Designing a nanobody against an Enterococcus DUF960 domain-containing protein

Target, the DUF960 protein: MFDNSQKRYVTRGVNTQISHQIQLACWRLIDRENQLDNELDYLQIFEFEVLTPRHLAIIHRQEEPERINRIIIELIECTILDTEKLWVIDDGSTQTMLLPEEY

Starting nanobody: DVQLQESGGGSVQAGGSLTLSCTASGLGASKPNMGWYRQAPGKERELIATIFINGNIKYKDSVQGRFIITRDNTGDNTKSTVTLQMNRLKPEDTAVYYCNTRNLRLGLSTWGQGTRVTVSS

Predicted complex (target, then binder):
Amino acid sequence: MFDNSQKRYVTRGVNTQISHQIQLACWRLIDRENQLDNELDYLQIFEFEVLTPRHLAIIHRQEEPERINRIIIELIECTILDTEKLWVIDDGSTQTMLLPEEY
Amino acid sequence: DVQLQESGGGSVQAGGSLTLSCTASGLGASKPNMGWYRQAPGKERELIATIFINGNIKYKDSVQGRFIITRDNTGDNTKSTVTLQMNRLKPEDTAVYYCNTRNLRLGLSTWGQGTRVTVSS
Repeated sequence: MFDNSQKRYVTRGVNTQISHQIQLACWRLIDRENQLDNELDYLQIFEFEVLTPRHLAIIHRQEEPERINRIIIELIECTILDTEKLWVIDDGSTQTMLLPEEY
Repeated sequence: DVQLQESGGGSVQAGGSLTLSCTASGLGASKPNMGWYRQAPGKERELIATIFINGNIKYKDSVQGRFIITRDNTGDNTKSTVTLQMNRLKPEDTAVYYCNTRNLRLGLSTWGQGTRVTVSS
């Protein structure tokens, strides 16, 4: 799952509600798992928890194999985050970052 | 709600073939992603073949060209049957094989009970 040959897409809803810094952090978390040769589920789940005005916890999880990782990033000025959840789906040909309600 | 019935496991000599079958019932109106996983002793469960909702198929590299997943699309949207034709079996293919489907709206996985495949050298 998540082959380097596949194209990556982001929905308009994601671009409107989630700043590029946070989107990139989520893509980097997927890419790190690939670099470690860890098994990736076709559904990657991201959950967001604002810890302070400048710090965001990102919980990166998948169902199979079950895996949960948590990181904290420092937010740049004027960061937008209007949702608590984000999905990335590999559908066999493309990788799409989307809001769960857009599925 | 969703129920999975697996069959077709057993013992075979290296170079042989087996066909696994999985019928999912209680699916609602849409064709789900369906997959075959396997778990060898002392290892994590691994995805080996997937049929996606859009009809695309993906295989793990270690089974590519030897295993063939197919879906039977006869008429009834509340059931789906997938088969895994396993050819040129190797001792390293020895594992318990699991069928899986997932309701992405709920993020829940449904698993079969597993069927054992043993490949003797």

Numbering runs sequentially along each chain rather than following an antibody scheme. The structures and binding effects described here are computed estimates that experiments have yet to test.

The site is made of acidic loops and the strands beside them. The target presents E39, D41, E63, E64, D90 and D91, along with less polar surface from M1, Y42, L43, W87 and Y103. The starting nanobody lays CDR2 against target M1 and D90 to G92, and CDR3 against target D41 to L43, E63 and Y103, while its framework reaches target E39 and E64. Each variant is made from the best design so far and compared with it. All swaps are in the nanobody.

1. The predicted binding change for R102F is a large decrease. R102, in CDR3, forms salt bridges with target D41 and E63 while resting against Y42. Phenylalanine cannot pair with those carboxylates, which may be why the variant has no reliable placement on the target.

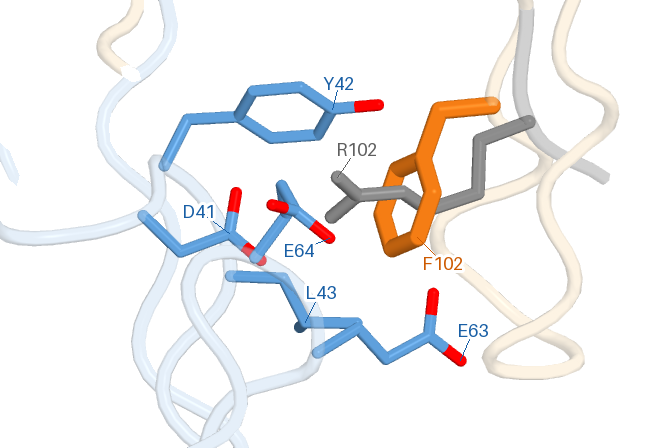
R102F overlaid on the earlier pose near target D41, Y42, E63 and E64, with the old side chain gray, the new one orange and target residues blue. Here and below, any dashes link polar atoms that lie close in one sampled model; the text follows the consensus of the predictions, so the two can differ.

2. The computed outcome of P32T/G107R for engagement of the target is a loss. P32, in CDR1, has no steady contact, and G107, in CDR3, only grazes target E63. The variant's position is uncertain, and this pair alone cannot tell us which swap is responsible.

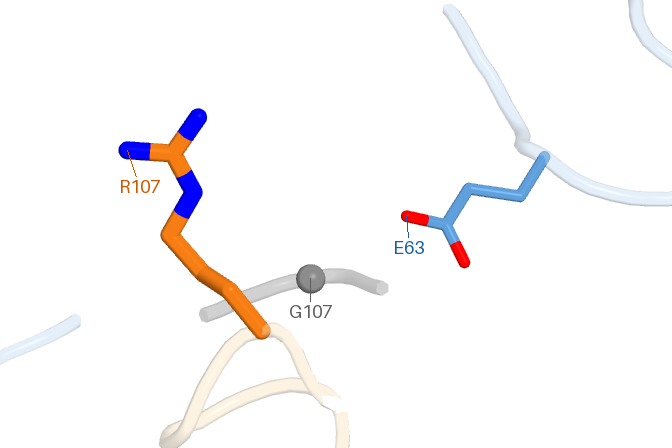
G107R overlaid on the earlier pose beside target E63.

3. For F52L/R102K, the model expects binding to fall sharply. F52, in CDR2, lies against target M1, Y42, D91 and G92, and leucine offers less surface there. Lysine keeps the charge at 102 but shortens its reach. Either could matter, and no dependable complex emerges to separate them.

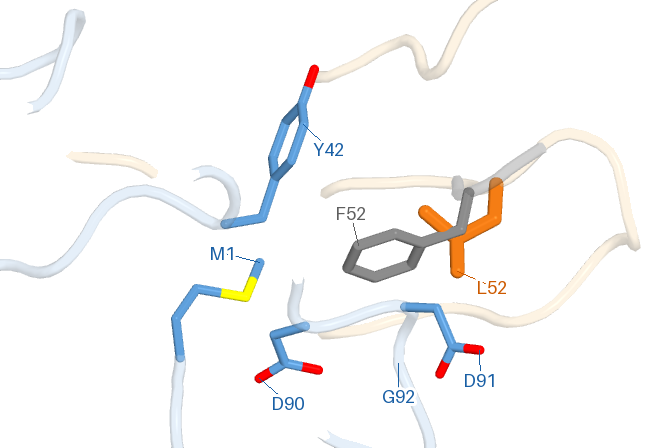
F52L overlaid on the earlier pose among target M1, Y42 and D90 to G92.

4. P32T alone gives a predicted decrease in binding. The variant has no trustworthy pose, and since P32 makes no steady contact, the contacts do not explain why. Removing proline may change how CDR1 is held.

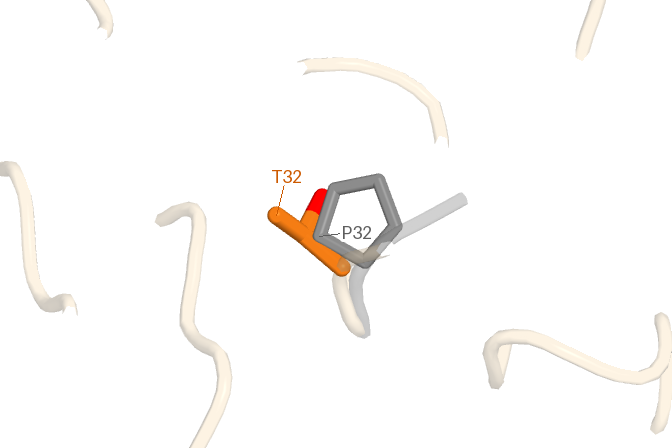
P32T overlaid on the earlier pose, with no target residue close enough to draw.

5. The modelled outcome of G107R alone is a large improvement. Where glycine only brushed target E63, arginine forms a salt bridge with it and leans on W87, a good use of a long cationic side chain beside an acid and an aromatic ring. Nanobody S109 gives up its hydrogen bond to E63, while N56 gains one to the target's D91 backbone. This suggests P32T was the liability in variant 2. G107R is carried forward.

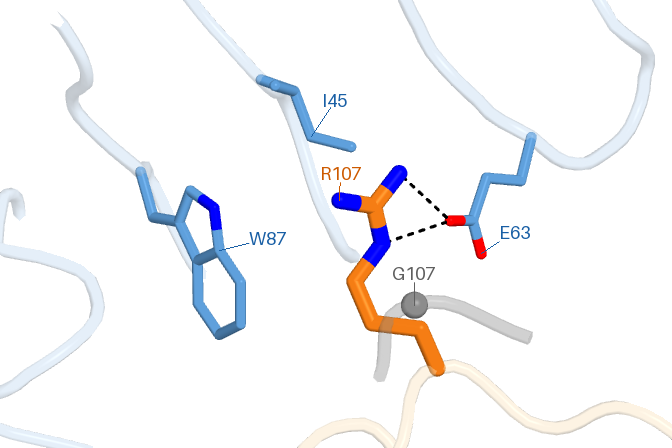
G107R near target I45, E63 and W87.

6. For G28D/N103D, the model expects binding to rise. Neither position, in CDR1 and CDR3 respectively, touches the target steadily before or after, although framework L47 gains a backbone hydrogen bond to target E39. The effect is presumably indirect, perhaps through loop shape, and cannot be assigned to either swap from this pair. Both join G107R in the best design so far.

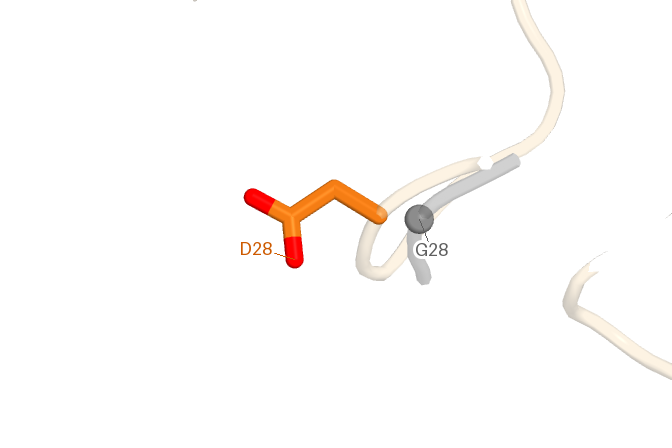
G28D, with no target residue close enough to draw.

7. The computed binding change for F52V is a steep decrease. Valine is probably too short to span target M1, Y42, D91 and G92 as the ring does, and the variant cannot be placed with confidence.

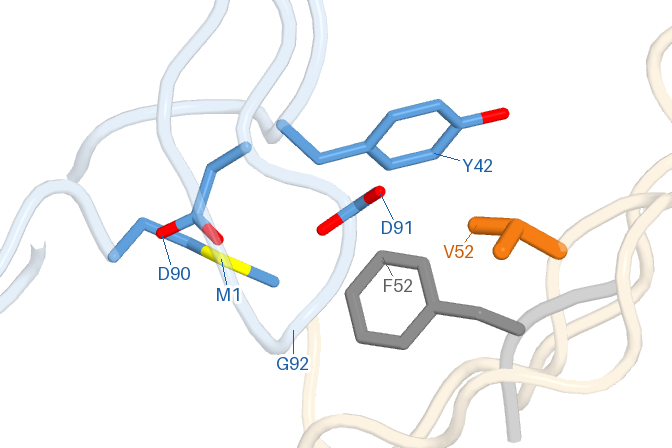
F52V among target M1, Y42 and D90 to G92.

8. The predicted outcome of F52I for engagement is a large loss. Of the ring's partners, isoleucine keeps only target D91. Nanobody N54 loses its hydrogen bond to the D91 backbone, N56 leaves G92, and L47 loses its bond to E39, against a new hydrogen bond from N33 to target Y42. Hydrophobicity alone seems insufficient here, and the broad ring probably helps seat the rest of CDR2.

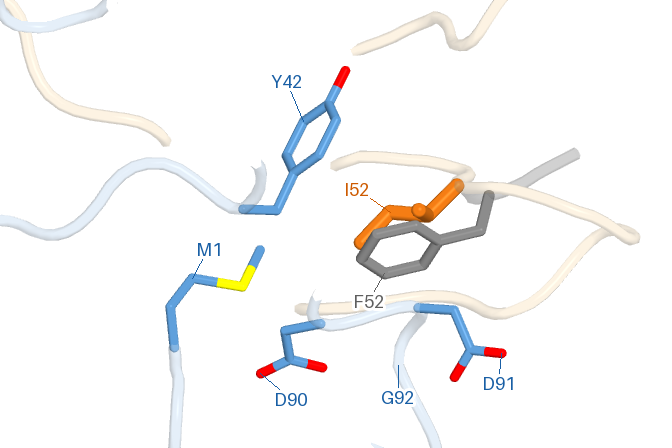
F52I among target M1, Y42 and D90 to G92.

9. For R105F, the model expects binding to fall a long way. Both side chains at this CDR3 position rest against target Y103, and an unfavorable approach of nanobody E46 to target E39 even disappears. The contacts do not account for the result, though losing a positive charge near so acidic a surface may contribute.

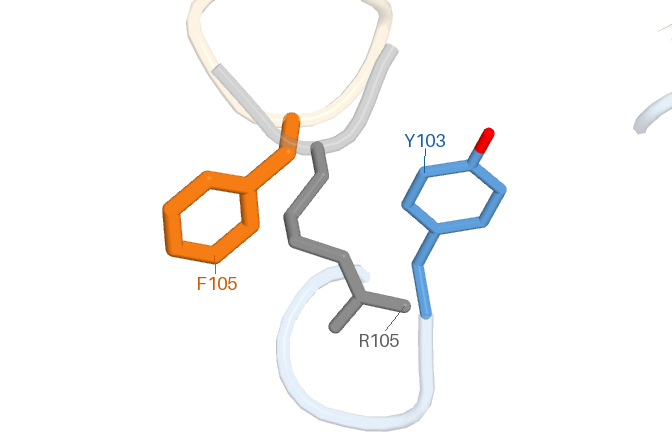
R105F beside target Y103.

10. N56H/R102V brings a large predicted decrease in binding. N56, in CDR2, hydrogen bonds to target S93 and the D91 backbone and touches G92, a fit that bulkier histidine may disturb. Valine at 102 cannot form salt bridges with target D41 and E63. With two swaps and no reliable pose, the blame cannot be divided.

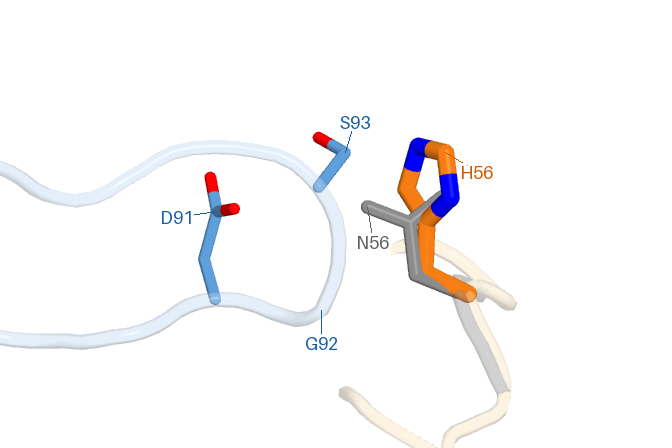
N56H overlaid on the earlier pose near target D91, G92 and S93.

11. The computed outcome of R105L/R107G is a heavy loss of engagement. Leucine at 105 still meets target Y103, but glycine at 107 gives up E63 and W87, and nanobody L104 loses touch with target I89. Undoing the gain of variant 5 is a likely cause, although the swap at 105 may add to it.

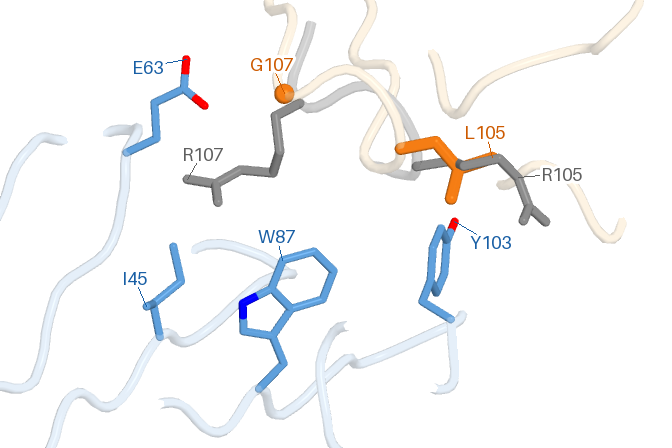
R105L/R107G near target I45, E63, W87 and Y103.

12. For D103N, the model expects binding to fall. Neither residue contacts the target steadily, but nanobody N54 loses a hydrogen bond to target D91. This reversal isolates half of variant 6 and indicates that D103 helps, probably indirectly. The contribution of D28 remains untested on its own.

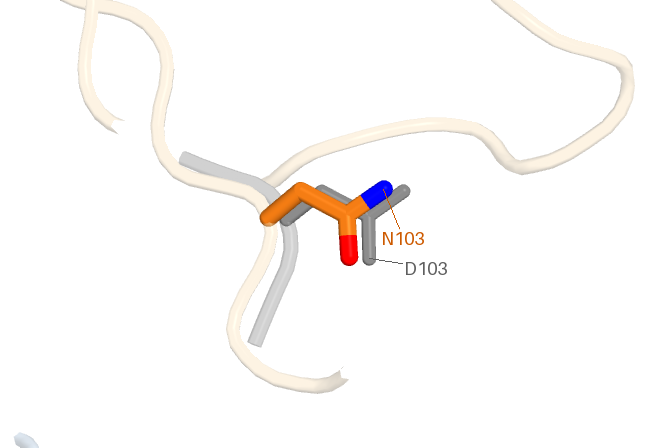
D103N, with no target residue close enough to draw.

13. The modelled binding change for R105H/R107K is a large decrease. Histidine stays against target Y103, and nanobody T50 picks up target Y42, but lysine at 107 holds neither E63 nor W87. Charge alone apparently cannot reproduce arginine's contacts there, though the two swaps share the result.

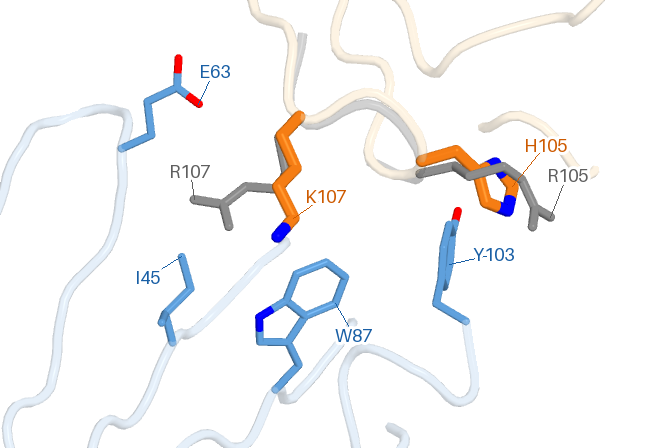
R105H/R107K near target I45, E63, W87 and Y103.

14. The predicted outcome of N54R for engagement is a large loss. N54, in CDR2, hydrogen bonds to both the backbone and side chain of target D91. Arginine might seem a natural partner for that acid, but the variant finds no dependable pose. This spot probably needs a compact polar group.

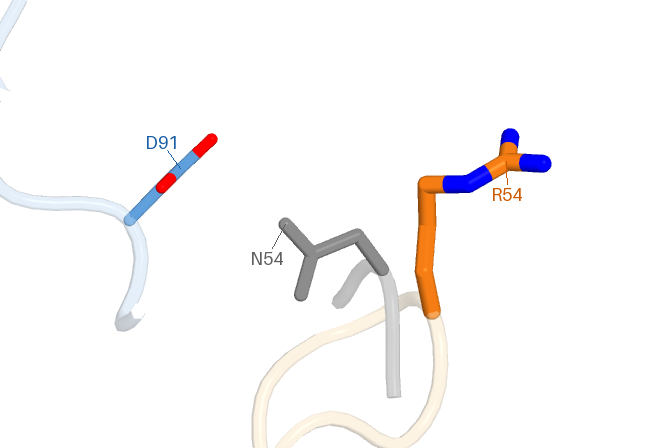
N54R overlaid on the earlier pose beside target D91.

15. For P32T, now made alongside D28, D103 and R107, the model expects binding to rise. Threonine, like proline, has no steady contact, so the interface offers no explanation. The same swap was unfavorable in variant 4, which suggests that its effect depends on the surrounding sequence. It is carried forward.

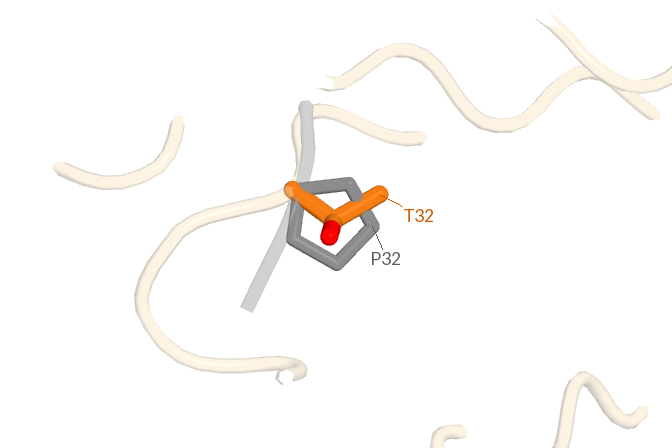
P32T, with no target residue close enough to draw.

16. The computed binding change for R102K is a sharp decrease. Lysine still lies against target Y42 but makes neither salt bridge, to D41 or E63. Nanobody K60 also loses its salt bridge to target E39 and L47 leaves Y42, while T50 gains target M1. Arginine's longer reach and forked guanidinium seem necessary to hold both acids.

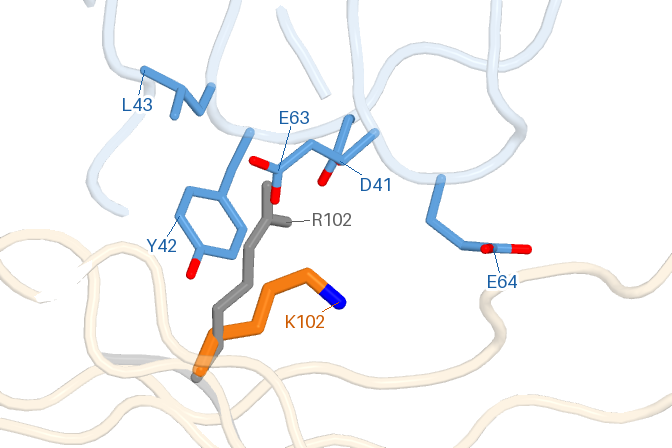
R102K near target D41, Y42, L43, E63 and E64.

17. The modelled outcome of R102S for engagement is a large loss. Serine has neither the length nor the charge to bridge target D41 and E63, and the variant's placement is uncertain. This fits every other replacement tried at 102.

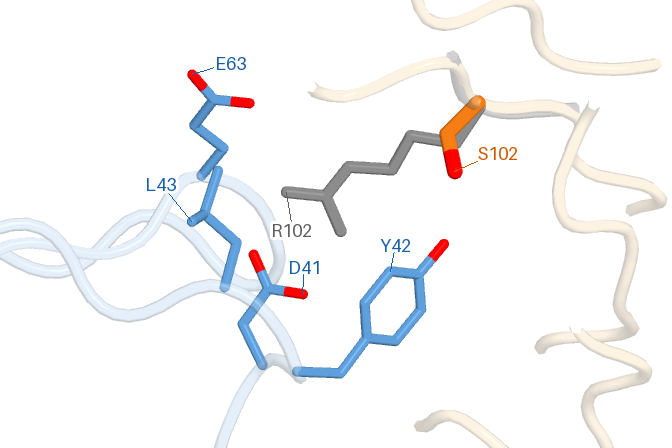
R102S overlaid on the earlier pose near target D41, Y42, L43 and E63.

The best design overall is variant 15, carrying G28D/P32T/N103D/G107R. It is predicted to bind far better than the start, with a confidently modelled interface.

Final nanobody: DVQLQESGGGSVQAGGSLTLSCTASGLDASKTNMGWYRQAPGKERELIATIFINGNIKYKDSVQGRFIITRDNTGDNTKSTVTLQMNRLKPEDTAVYYCNTRDLRLRLSTWGQGTRVTVSS

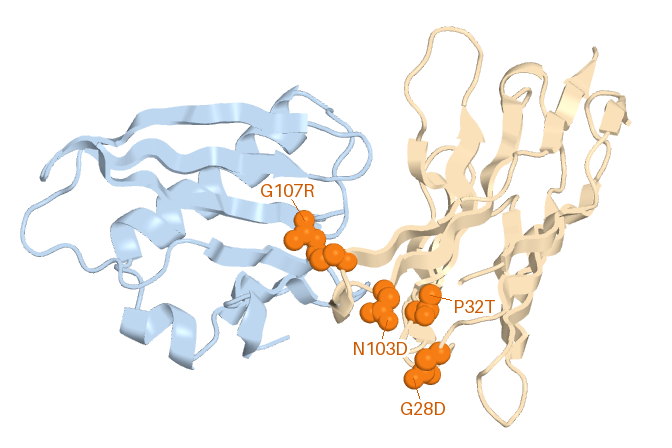
The final complex, with the target pale blue, the nanobody pale orange and the side chains that differ from the start as orange spheres.

Against this target, the predictions favor arginines in CDR3 that meet acids and aromatic rings together: R102 at target D41, E63 and Y42, and R107 at target E63 and W87. Lysine reproduces the salt bridges of neither. They also favor keeping R105 beside target Y103, for less clear reasons. In CDR2 they favor a broad aromatic ring at 52 and compact hydrogen-bonding residues at 54 and, less certainly, 56, facing the target's D91 to S93 loop.

Nanobody L104 supplies nonpolar contact with target Y42, L43, I89 and Y103, while R45, K58 and K60 pair with target E64, D90 and E39 respectively, though none of these was varied. Away from direct contact, the predictions favor D103, and T32 only in the later background. They argue against replacing the CDR3 arginines, putting a smaller aliphatic residue at 52, or adding a long cation at 54 simply because an acid is nearby.